Designing a minibinder against GldC

The binder covers a patch of strands and neighboring loops on GldC, a gliding motility protein from Bacteroidota. The strands are largely hydrophobic, with polar residues along the margins.

Target sequence: MSNETNNEIVKSSQIRFNVMLDKENLPVQIQWDADDADVDGLQESKAVILSLWDGLQQNALRIDLWTKDMNVEEMNLFMFQTLSTLGDTYERATNNPELAKEIREFAHHFGYKAEVFGPDHVH

Starting binder, 67 residues: EELLEEEIEDIAIRATLPVDDEEEAVEYARRFFRGRDFTARFVERRGERYLLAKLDGSDLYLLIPIR

In silico complex, binder last:
């Protein structure tokens, strides 16, 4: 239990999303920016997968959005890359390379089944 | 190729795991909104039950599945 660590807040930072909806409340544009990002101005995105851990309830709260012009091919690429980086994140957070490797191996399996690879794409 | 047609007409925060009953769902929403006023209704879709809670004065929705 780490309640004896210093929990003083010395900085706050914001991440902001703008979600523009059409007359049927479907997302047609997603913009974002963040304090401390190395970019000026709002950035464009076609999809967001956001997962927030509620530690008290031990429940993941999800926001999943995509714009109307996102297609299946793009979603497959997005999902493959998301799965791959979850393996990286898990390893950094837990120092458990064996389970992280299993996550990355599934990501590659998904990529093959979703046809996001050519034969030479694995560099 | 087009994605399957699931309309995302409302932006909602979705809890992954269900709670046990309607009372627990309301209590979860009360804690999530930190005691701020919200409206809520129970919705049933495809045999599954949810609390749909909206923070008053916003377009923020919370969707909590119920066993």
């Amino acid at each position: 239990m780490s309640n004896e660590t210093n929990n003083e807040i010395v900085k706050s930072s914001q991440i902001r999303f703008n979600v523009m909806l059409d007359k049927e409340n479907l997302p047609v544009q997603i913009q974002w920016d963040a304090d401390d990002a190395d970019v000026d101005g709002l950035q464009e995105s076609k999809a967001v997968i956001l997962s927030l851990w509620d530690g008290l309830q031990q429940n993941a709260l999800r926001i999943d959005l995509w714009t109307k012009d996102m297609n299946v091919e793009e979603m497959n690429l997005f999902m493959f890359q998301t799965l791959s980086t979850l393996g990286d994140t898990y390893e950094r957070a837990t120092n458990n390379p064996e389970l992280a490797k299993e996550i990355r191996e599934f990501a590659h399996h998904f990529g093959y089944k979703a046809e996001v690879f050519g034969p030479d794409h694995v560099h | 190729e087009e994605l399957l047609e699931e309309e995302i007409e409302d932006i909602a925060i979705r809890a992954t795991l269900p709670v046990d009953d309607e009372e627990e769902a309301v209590e979860y929403a009360r804690r999530f909104f930190r005691g701020r006023d919200f409206t809520a209704r129970f919705v049933e879709r495809r045999g599954e039950r949810y609390l749909l809670a909206k923070l008053d004065g916003s377009d923020l929705y919370l969707l909590i599945p119920i066993r």

All structures and effects on binding here are computational judgments of a modelled interface, not measurements. Each variant mutates the binder and is compared with the parent sequence, the best design so far.

What does I13L/L17M do? Strand residue I13 rests on target L61 and I63, while loop residue L17 touches target N59 and hydrogen-bonds to it through the backbone.

Prediction: Binding is stronger, and both mutations enter the parent sequence. The same contacts persist, and binder Y28 now also touches target N59. A subtly better fit may be responsible.

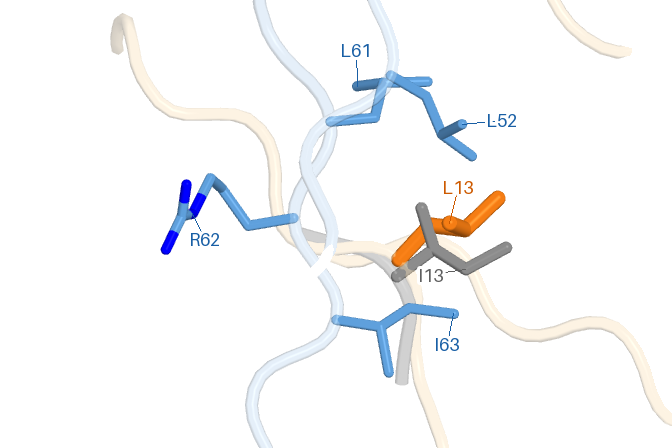
I13L beside target L52, L61, R62 and I63, with the old side chain gray, the new one orange and target residues blue. Only one of the repeated predictions is pictured each time, with dashes for its possible hydrogen bonds; a bond that most other predictions lack is treated as absent in the text.

How does L4F/A15S fare? L4 makes a backbone hydrogen bond to target W66, and strand residue A15 grazes target N59, A60 and L61.

Prediction: The pair is computed to be unfavorable. F4 keeps the backbone bond and S15 hydrogen-bonds to target N59, but Y28 stops packing there. Serine may compete for that partner.

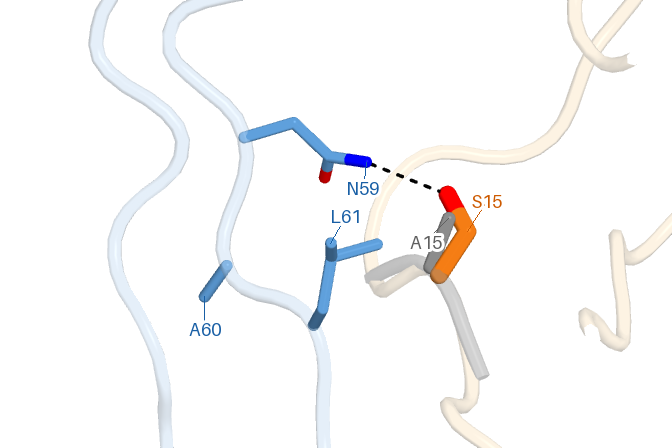
A15S with target N59, A60 and L61.

What follows from E2Q/E6R/L13F? E2 brushes target V72, E6 brushes target L26 and W66, and L13 lies against target L61 and I63.

Prediction: Binding weakens. Q2 has no stable contact, R6 only skims target N25, and F13 trades target L61 for L52 while keeping I63. The ring may suit this spot less well than leucine.

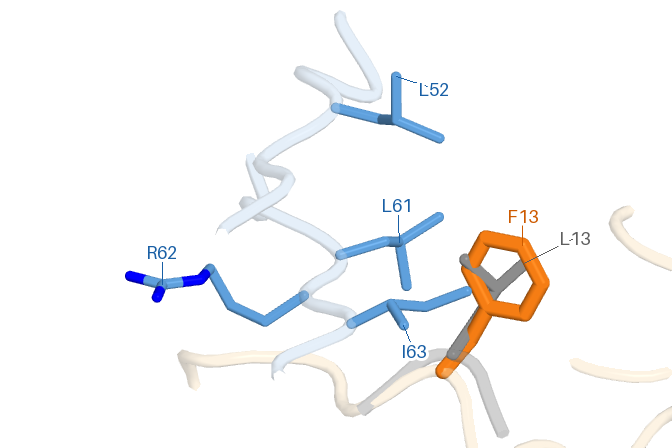
L13F with target L52, L61, R62 and I63.

What about L13I/Y28F? L13 sits on target L61 and I63. Y28, in the second helix, touches and hydrogen-bonds to target Q57 and N59.

Prediction: Predicted binding is weaker. Both positions keep their packing partners, but F28 makes neither hydrogen bond, and binder I11 shifts from target V19 to L21. The missing hydroxyl, the return to isoleucine, or both could matter.

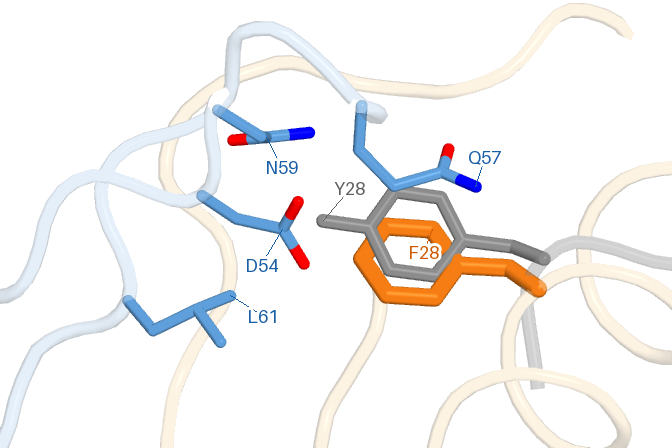
Y28F with target D54, Q57, N59 and L61.

What is the effect of E1Y/F32K? E1 touches target V72, and F32, in the second helix, leans on target L61.

Prediction: The change is computed to be highly unfavorable, and the binder's placement becomes uncertain. A charge against hydrophobic L61 is a plausible cause, though Y1 may contribute.

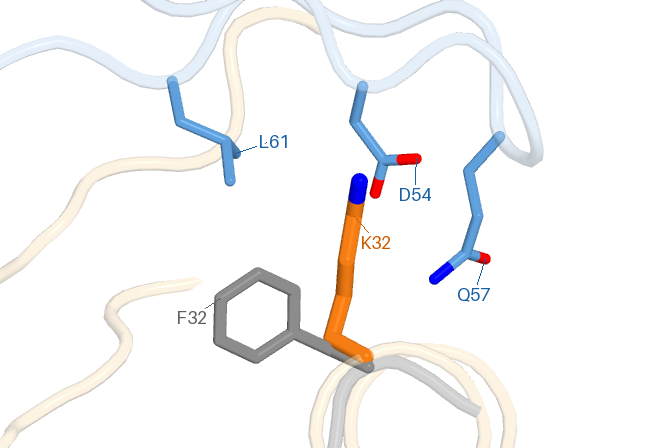
F32K, overlaid on the parent's pose, with target D54, Q57 and L61.

How does M17Q/Y28N compare? M17 contacts target N59, while Y28 spans target Q57 and N59.

Prediction: Binding is weaker. Q17 preserves methionine's contacts, but N28 hardly reaches target Q57, probably because it is too short. Binder T16 gains target R62, while L3 loses target W66, M70 and V72.

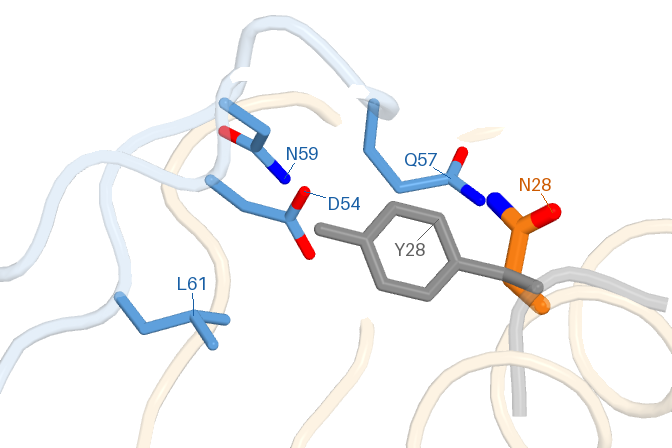
Y28N with target D54, Q57, N59 and L61.

What happens with E1M/L3I? In the N-terminal loop, E1 touches target V72, and L3 nestles among target W66, M70, N71, V72 and M75.

Prediction: The variant is computed to be unfavorable. Neither new residue holds a contact, so losing this mostly hydrophobic foothold may explain the drop.

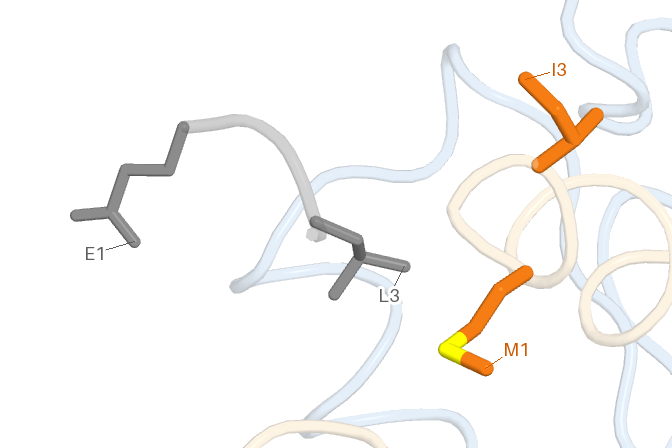
L3I and E1M, with the old binder overlaid on the new pose and no target residue near enough to draw.

Where does E6L/M17Q/Y28Q lead? E6 grazes target L26 and W66, M17 meets target N59, and Y28 lies over target Q57 and N59.

Prediction: Predicted binding weakens. L6 settles on target P27 and W66, and Q17 keeps N59, but Q28 offers only a hydrogen bond to target Q57. An amide probably cannot replace the ring's broad surface.

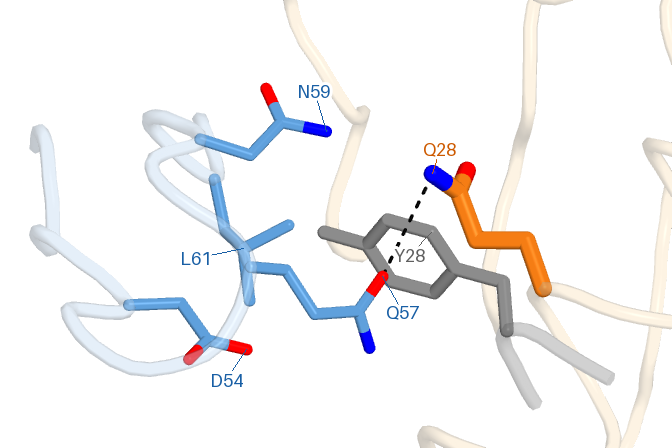
Y28Q with target D54, Q57, N59 and L61.

What comes of I8V/I11F/F32L? I8 has no lasting contact, loop residue I11 touches target V19 and I63, and F32 rests on target L61.

Prediction: Binding is much stronger, and this variant becomes the parent sequence. F11 spreads over target V19, L21 and L65, while V8 makes no stable contact and L32 skims target D54 and L61. Binder D10 gains target L26, and L3 loses target N71. A ring filling the hydrophobic patch is the likeliest reason, although no mutation is tested alone.

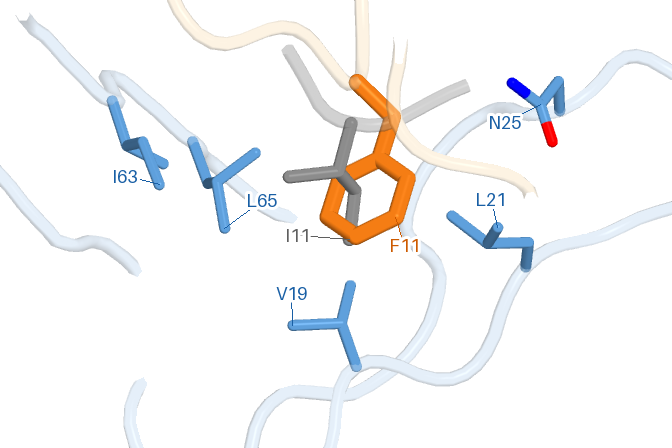
I11F with target V19, L21, N25, I63 and L65.

What does L4E/F11M/A15G do? L4 now has no regular partner, F11 covers target V19, L21 and L65, and A15 brushes target N59, A60 and L61.

Prediction: Binding is far weaker, with no reliable binding position. Methionine may fill the patch poorly, and glycine may loosen the binder's strand.

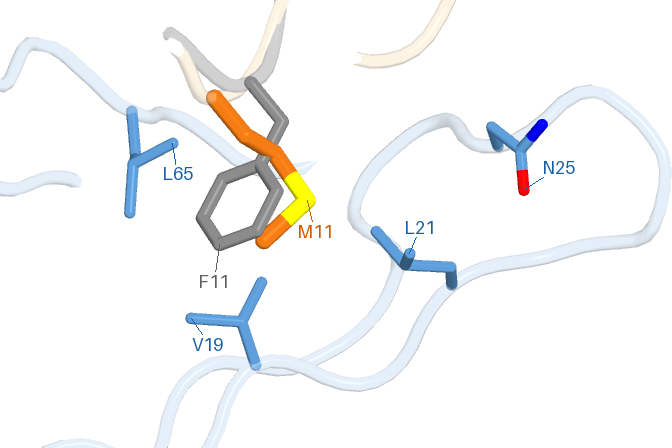
F11M with target V19, L21, N25 and L65.

How does F11L/A15V/T16L turn out? F11 occupies the same patch, and A15 lightly meets target N59, A60 and L61. Loop residue T16 packs against target A60 and hydrogen-bonds to it and to N59.

Prediction: The combination is computed to be very unfavorable. V15 contacts target L61, but L11 loses target V19, and L16 retains only packing and backbone pairing with A60. Binder D10 loses target L26, and R31 its bond to target Q57. The smaller side chain at 11 and the missing threonine hydroxyl are both plausible costs.

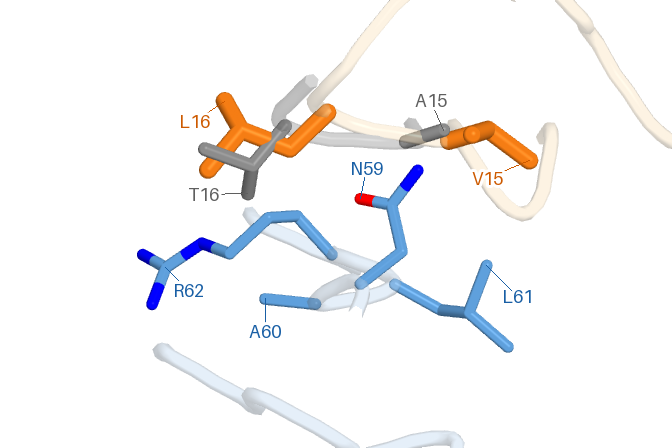
T16L and A15V with target N59, A60, L61 and R62.

What about E1D/Y28S? E1 has no stable contact in this parent, while Y28 hydrogen-bonds to target D54 and rests on Q57.

Prediction: Predicted binding is much weaker. S28 bonds to target Q57, R31 stops doing so, and the link from position 28 to D54 disappears. D1 bonds to target N71 but approaches the like-charged target E73. Serine probably leaves too much of tyrosine's space empty.

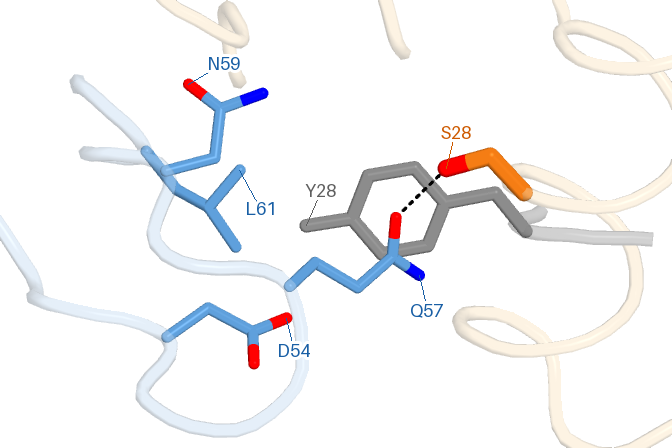
Y28S with target D54, Q57, N59 and L61.

What is the effect of E1D/L4Y? Neither E1 nor L4 consistently touches the target.

Prediction: Binding is essentially unchanged, and the parent sequence stays. Neither replacement engages the target. Since E1D is tolerated here, Y28S probably accounts for the previous drop.

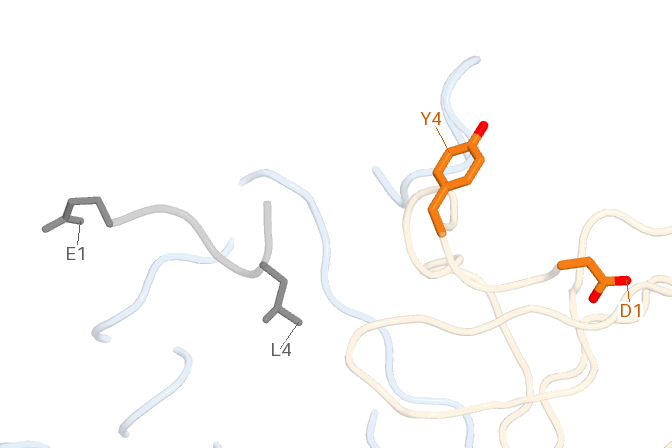
E1D and L4Y, with the old binder overlaid on the new pose and no target residue near enough to draw.

How does L3E/D10N fare? L3 no longer holds a contact, and D10, in the first helix, touches target L26.

Prediction: The pair is computed to be favorable and joins the parent sequence. E3 has no steady partner, but N10 hydrogen-bonds to the backbone of target E24 and lies against N25 and L26. Binder E7 and F11 also gain target N25, and L13 gains target R62. Asparagine likely helps because it can donate a hydrogen bond and carries no charge to repel E24.

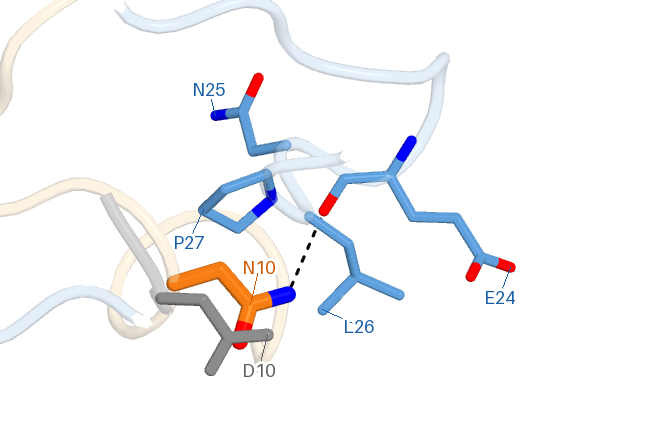
D10N with target E24, N25, L26 and P27.

What follows from F11L/L13E? F11 contacts target V19, L21, N25 and L65, and L13 contacts target L61, R62 and I63.

Prediction: Binding is far weaker, and no dependable pose emerges. Shrinking one hydrophobic anchor while charging the other probably undermines the interface's core.

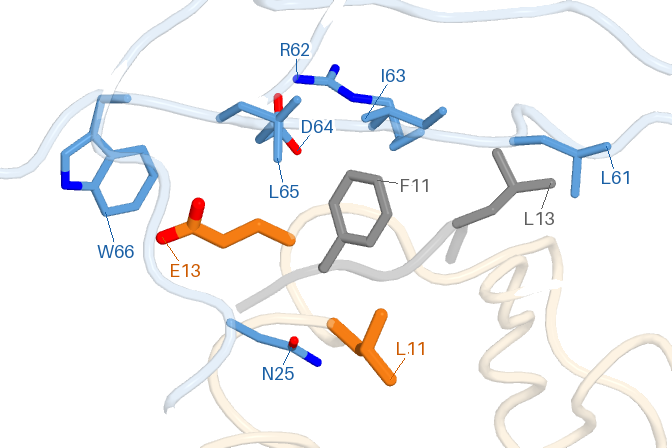
L13E and F11L, overlaid on the parent's pose, with target N25 and L61 through W66.

What does N10D/F11G/Y28F do? N10 grips the target's E24–L26 loop, and F11 fills the adjacent patch. Y28 bonds to target D54 and touches D54, Q57 and N59.

Prediction: The variant is computed to be strongly unfavorable. D10 lets go, and G11 merely grazes target I63, D64 and L65. F28 adds target L61 but lacks the D54 bond, while E7 and L13 lose their recent gains. Removing the ring at 11 is probably a major cost.

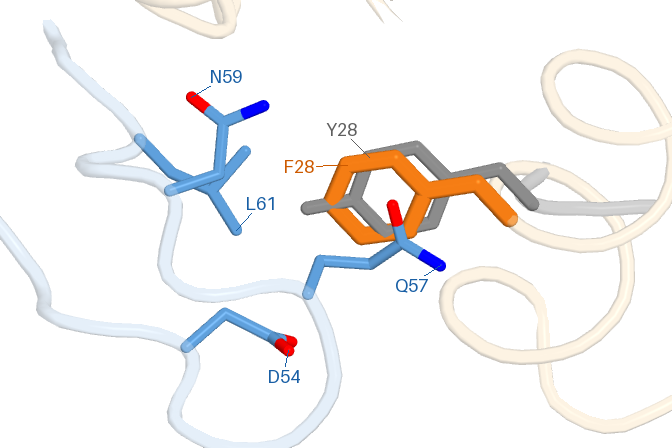
Y28F with target D54, Q57, N59 and L61.

The best design carries L3E/I8V/D10N/I11F/I13L/L17M/F32L. It has a confidently modelled interface and much stronger predicted binding than the start.

Final binder: EEELEEEVENFALRATMPVDDEEEAVEYARRLFRGRDFTARFVERRGERYLLAKLDGSDLYLLIPIR

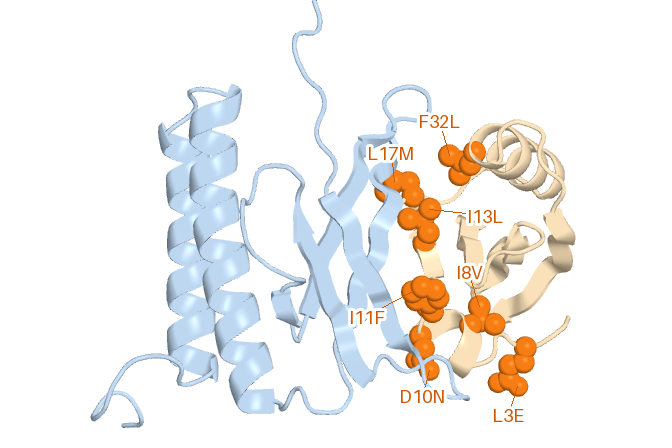
The final complex, with the target pale blue, the binder pale orange and side chains that differ from the start as orange spheres.

The predictions favor a hydrophobic center with polar edges, though every preference is inferred from combined mutations. The center takes phenylalanine at binder position 11, over target V19, L21 and L65, and leucine at 13, over target L61 and I63, with L32 also on target L61. Binder R14 and T16 pair backbones with target R62 and A60, and M17 meets target N59. At the edges, the predictions favor asparagine at 10 for the backbone of target E24 and tyrosine at 28 for target D54, which also forms a salt bridge with binder R31. They disfavor smaller side chains at 11 or 28, charges at 13 or 32, and replacing A15 or losing the hydroxyl of T16.